# Designing a minibinder for a streptococcal acetyltransferase

The binder covered a patch of Streptococcus ribosomal-protein-S5p-alanine acetyltransferase where strands, loops and a helical edge presented hydrophobic side chains among charged ones. Every structure and outcome described here was computed, and none was measured.

Target sequence: MNLWTNLAAFSFIEMEHLFLRPIIFEDAEALYKIASNPENTEFIFPTESSLQGSEYLIANYFMKNPLGIWAICDKETNEMIGSIKFERMDEIKKEAELGYFLRKDYWGQGLMTEIVRELVFLSFTKFGFKRLSIVTHAENIASQKVAQKAGFKLFRQFKGSDRYTRRMRDYIEYRYERGDFNE

Starting minibinder, 66 residues: SRISEEFAERIKRAARALIERKRASGGELSSAEVKEKAALKVYLRALYAHGKLSKEEFESFMSALN

The predicted pose of the binder on its target:
Amino acid sequence: MNLWTNLAAFSFIEMEHLFLRPIIFEDAEALYKIASNPENTEFIFPTESSLQGSEYLIANYFMKNPLGIWAICDKETNEMIGSIKFERMDEIKKEAELGYFLRKDYWGQGLMTEIVRELVFLSFTKFGFKRLSIVTHAENIASQKVAQKAGFKLFRQFKGSDRYTRRMRDYIEYRYERGDFNE
Amino acid sequence: SRISEEFAERIKRAARALIERKRASGGELSSAEVKEKAALKVYLRALYAHGKLSKEEFESFMSALN
Repeated sequence: MNLWTNLAAFSFIEMEHLFLRPIIFEDAEALYKIASNPENTEFIFPTESSLQGSEYLIANYFMKNPLGIWAICDKETNEMIGSIKFERMDEIKKEAELGYFLRKDYWGQGLMTEIVRELVFLSFTKFGFKRLSIVTHAENIASQKVAQKAGFKLFRQFKGSDRYTRRMRDYIEYRYERGDFNE
Repeated sequence: SRISEEFAERIKRAARALIERKRASGGELSSAEVKEKAALKVYLRALYAHGKLSKEEFESFMSALN
């Protein structure tokens, strides 16, 4: 069974307090609430100044290629409060990079760590990946803690140009090898 | 199953409540209710795909929400 069929089969993932589902266009307002807050966007993408900008992002960066992208939803409100996605997937090498964000008022509860652990489990047991990575800014301590708590190991630090500010930034890559995973 | 019975029943209850509000309003939904409808349709697809709705129940919900 190929990667794409498996991703489609797991488009819906229930967790204790959260439900992961495909992103829909009507999520644009929920995305705007996240994307318009500079504290949410500092290490992820440019702060969004309009609902129409969020609609553009929903259509062009999330819905255009939907497999491997989940809306993270609060089970009580059914509202999208973040997203987790495979930023890159290499079907031949069996490698993928995870990217994620969560609305600030949901931080500090261990939620993203649980989501990343679920995706690690599915990645190694259902999607056939051999290696996962998380690449984050060295100043993004919260994302580093998520990676460490989810079982990723520091692989390297490197310098790169921030695509939005054009400043040189320090990045950290964390990796999780399938051989280190215990079900 | 990957979807709990408790969550499935909550989604079904929410869908029935929205259908009832839609009928009471003569078929009009507020902006918030349009978004609620869109999300509920996605959840109902998940329930059907995971054996928590029969084909008949699923089609009934989708028809009444549309």

The target's F12, F19 and I24 supplied nonpolar surface, while E14, E26, E29 and E76 offered negative charges and R21 and K75 positive ones. The binder met them with its N-terminal loop (I3, S4), helix 1 (F7, R10) and helix 2 (K35, A38, V42, Y43, A46, H50). Each variant was built from and compared with the baseline, the best design up to that point.

1. I11->V/A46->V altered both helices. I11 had grazed the target's N78, and A46 had rested on its F12. Predicted binding was weaker, and the variant could not be placed reliably. Branched valine may have crowded F12 or suited the helices poorly, but the substitutions were not tested separately.

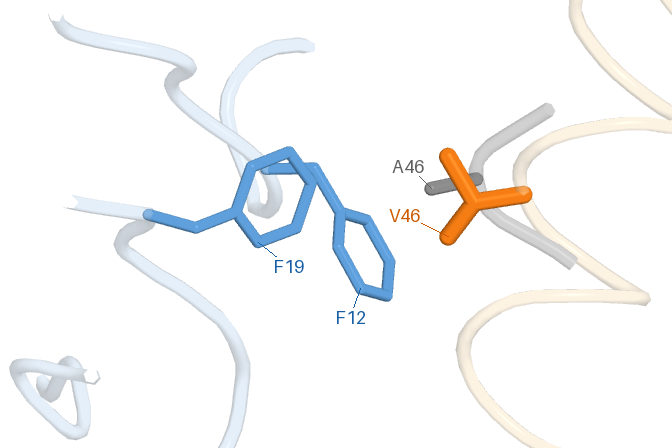
A46->V near target F12 and F19, with the old side chain gray, the new one orange and target residues blue. Here and below, any dashes link polar atoms that lie close in one sampled model; the discussion ignores those that don't recur across predictions.

2. I3->V/A39->E changed a loop residue that lay against target F19 and a helix 2 residue that brushed target I24 and N78. The pair weakened predicted binding and left the binding mode uncertain. Less nonpolar coverage of F19 or a new charge beside I24 could have been responsible.

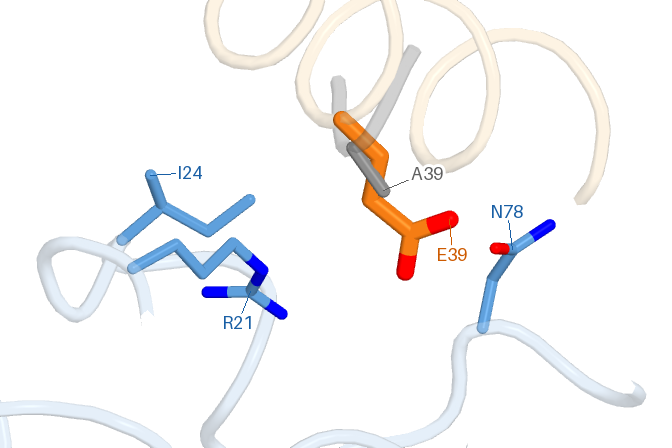
A39->E beside target R21, I24 and N78.

3. F7->E/Y43->A replaced two aromatic residues. F7 had contacted the target's E14, F19 and K75, and Y43 its F19, R21 and N78. Predicted binding was much weaker, and no dependable complex emerged. Glutamate probably suited neither hydrophobic F19 nor acidic E14, although its effect was not isolated.

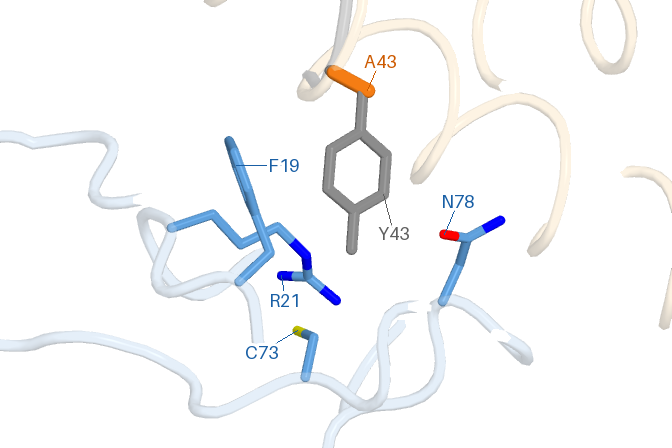
Y43->A overlaid on the baseline pose, with target F19, R21, C73 and N78.

4. F7->D/A38->M put an acid in place of the same phenylalanine and enlarged a helix 2 alanine that sat against target E26. This gave much weaker predicted binding, with no trustworthy arrangement of the chains. Loss of the ring and repulsion from E14 were plausible causes; methionine's share was unknown.

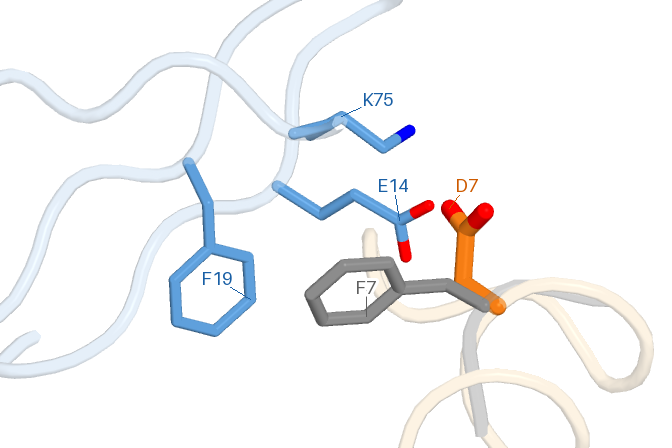
F7->D overlaid on the baseline pose, with target E14, F19 and K75.

5. K35->R exchanged a helix 2 lysine that had formed a salt bridge with target E29. Predicted binding was stronger, and the variant replaced the starting design as the baseline. Arginine still lay against E29, but without the salt bridge, and binder R10 lost its hydrogen bond to the backbone of target K75. The broad guanidinium group may have suited this acidic edge, though the contacts did not explain the gain.

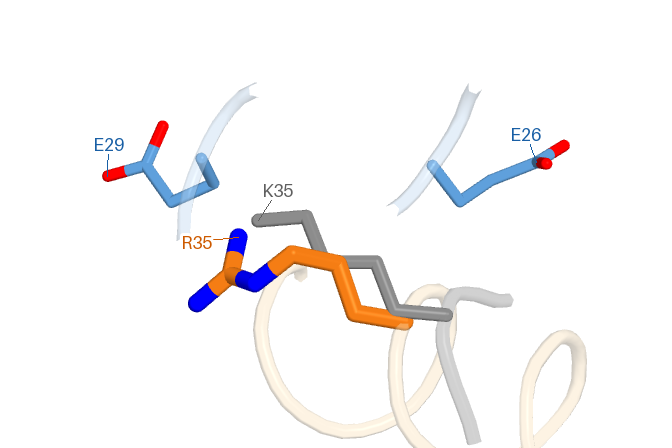
K35->R beside target E26 and E29.

6. F7->P/Y43->K removed both rings adjoining target F19. In this baseline, Y43 had also hydrogen-bonded to the backbone of target N78. Binding was predicted to be much weaker, and the interface was unresolved. Proline could have distorted helix 1 as well as forfeiting aromatic contact, while lysine's role remained unclear.

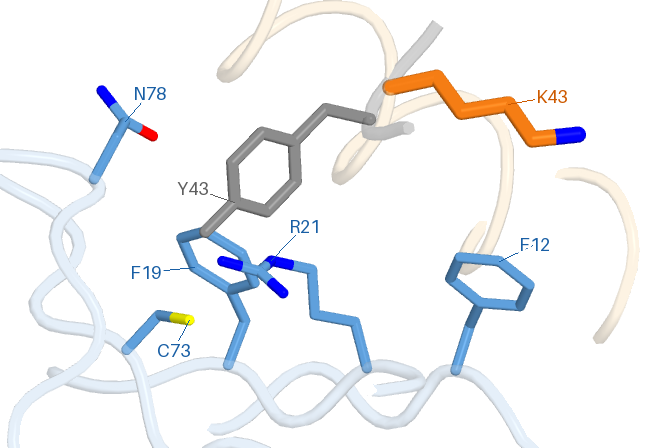
Y43->K among target F12, F19, R21, C73 and N78.

7. S4->H/F7->N changed the loop serine, which had held target E14 through backbone and side-chain hydrogen bonds, and the phenylalanine beside E14, F19 and K75. Predicted binding became much weaker, with no credible placement. The pair probably disrupted neighboring polar and nonpolar anchors.

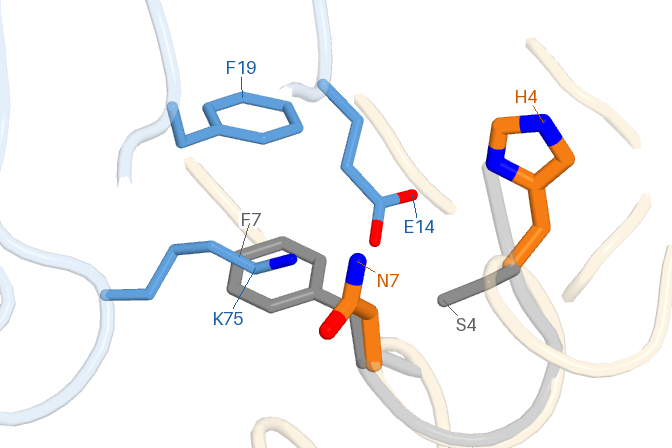
S4->H/F7->N overlaid on the baseline pose, with target E14, F19 and K75.

8. R2->V replaced a loop arginine that had only skimmed target E14. The result was weaker predicted binding. Valine kept that marginal contact, but binder Y43 lost its hydrogen bond to target N78, and binder H50 left target F12. Removing a positive charge near an acidic residue may have shifted the binder's seating.

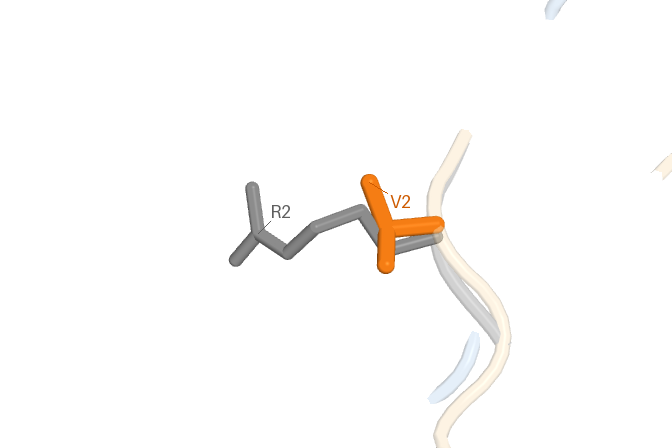
R2->V, with no target residue close enough to be drawn.

9. F7->Q alone exchanged the ring lying among target E14, F19 and K75 for a neutral amide. Predicted binding was much weaker, and the complex could not be modelled with confidence. This variant isolated position 7, suggesting that loss of its hydrophobic ring could largely account for the earlier paired results.

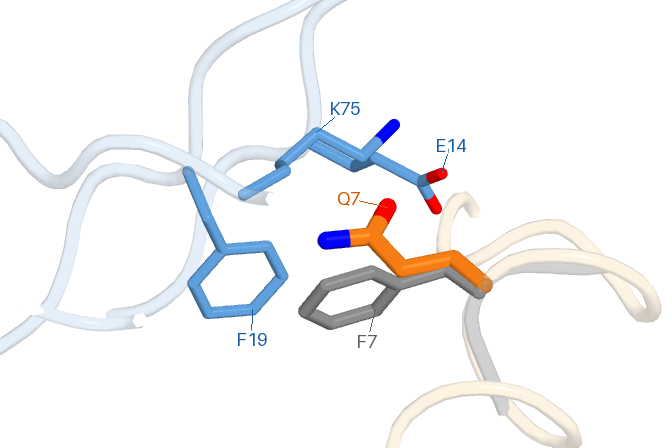
F7->Q overlaid on the baseline pose, with target E14, F19 and K75.

10. I3->K placed a charge on the loop, where isoleucine now made only glancing contact with target E14 and F19. It made predicted binding much weaker and left no reliable pose. Such light contacts did not explain so large an effect; isoleucine may have helped organize the loop beside the hydrophobic patch.

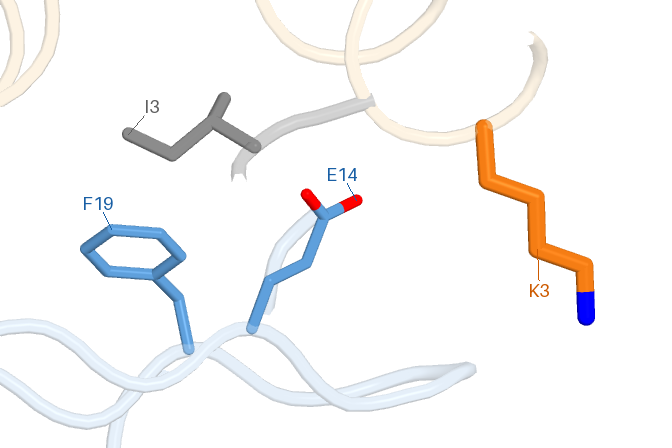
I3->K overlaid on the baseline pose, with target E14 and F19.

11. I3->L/R35->K swapped that lightly engaged isoleucine for its isomer and returned the arginine against target E29 to lysine. Much weaker predicted binding followed. Leucine settled on target F19 and lysine restored the salt bridge, but the binder lost Y43's hydrogen bond to N78 and H50's contact with F12. The reversion probably surrendered the earlier gain, and leucine's different branching may have added to the cost.

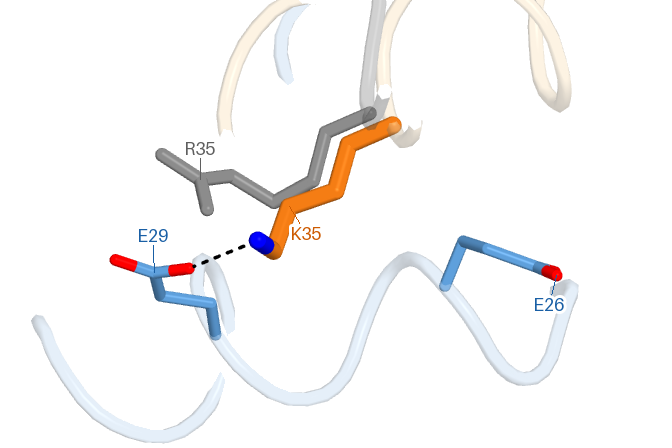
R35->K beside target E26 and E29.

12. F7->P/Y43->L again replaced the rings flanking target F19, including the tyrosine that reached R21 and N78. Predicted binding was much weaker, and the binder's position was uncertain. Keeping residue 43 hydrophobic apparently could not offset proline at position 7.

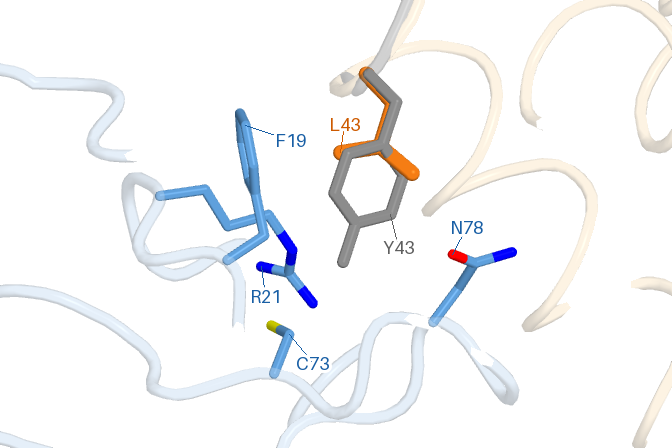
Y43->L overlaid on the baseline pose, with target F19, R21, C73 and N78.

13. Y43->S/A49->S introduced two serines into helix 2. Y43 had engaged target F19, R21 and N78, whereas A49 had no consistent target partner. Predicted binding was much stronger, and both substitutions joined R35 in the baseline. S43 lay against target F12, as binder I3 and F7 now did, while S49 remained unengaged. Binder H50 left F12, and V42 gave up F12 and I24 and rested on R21. A smaller residue 43 probably let the binder reseat around F12, although a contribution from S49 could not be excluded.

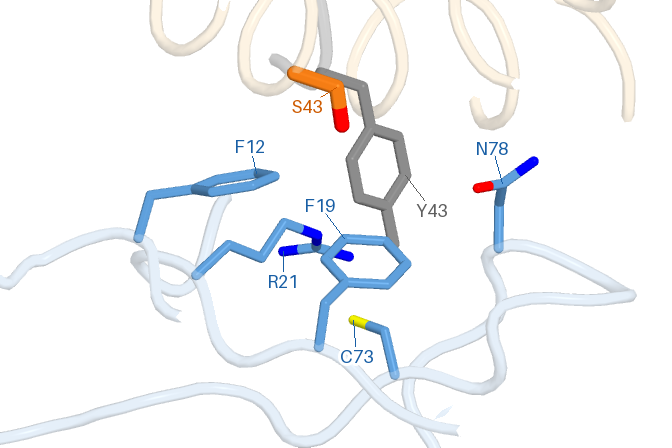
Y43->S among target F12, F19, R21, C73 and N78.

14. S1->Y/V42->L enlarged the terminal loop residue, which had no persistent target contact, and the helix 2 valine against target R21. Predicted binding was weaker, even though tyrosine reached target F10 and L122 and leucine touched both R21 and P22. The added contacts did not explain the loss; the extra bulk may have strained the fit.

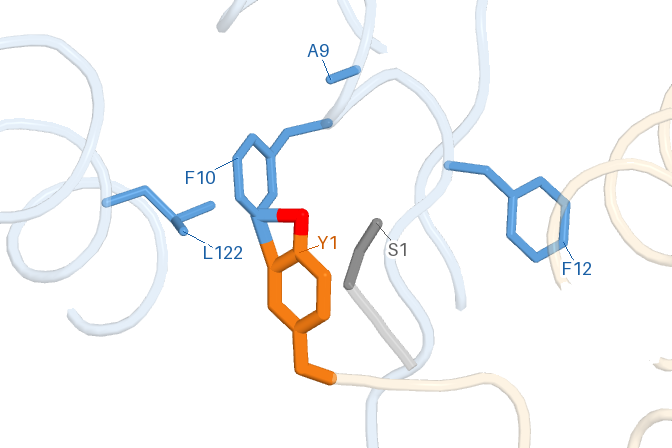
S1->Y near target A9, F10, F12 and L122.

15. S4->D/R35->M changed the loop serine hydrogen-bonded to target E14 and the helix 2 arginine now lying against target E26 and E29. The variant had much weaker predicted binding and no well-defined interface. Adding an acid beside E14 and removing a positive charge near the other glutamates both plausibly worsened the charge match.

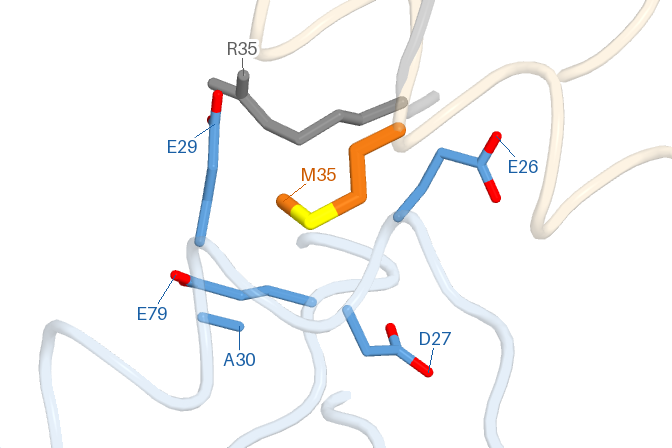
R35->M near target E26, D27, E29, A30 and E79.

The best design was variant 13, which carried K35->R/Y43->S/A49->S. Its interface was confidently modelled, and its predicted binding was much stronger than that of the starting design.

Final sequence: SRISEEFAERIKRAARALIERKRASGGELSSAEVREKAALKVSLRALYSHGKLSKEEFESFMSALN

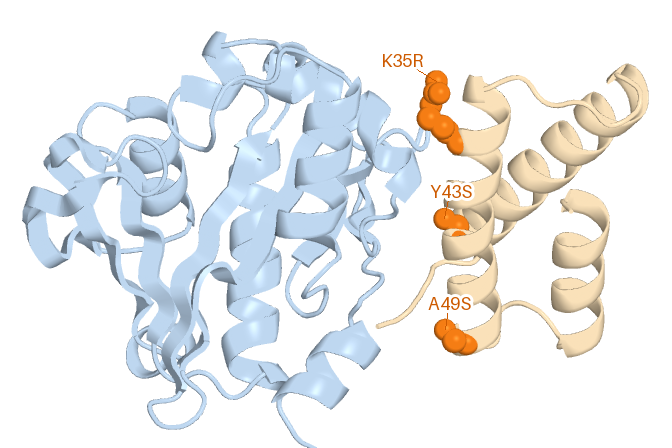
The final complex, with the target pale blue, the binder pale orange and the side chains changed by K35->R/Y43->S/A49->S as orange spheres.

Against this target, the predictions favored a compact, largely hydrophobic cover for F12 and F19. The binder's aromatic F7 spanned both, while I3, a small A46 and a small S43 (tested only with S49) gathered around F12. Modest side chains at binder positions 38 and 42 lay against target E26 and R21. At the acidic rim, the favored design offered neutral, hydrogen-bonding S4 to E14, basic R10 to E76, and arginine in preference to lysine at position 35 to E26 and E29. The predictions disfavored polar residues or proline at position 7, lysine at position 3 and valine in place of R2. Paired substitutions also argued, less directly, against acids at positions 4 and 39 and extra bulk at positions 1, 42 and 46.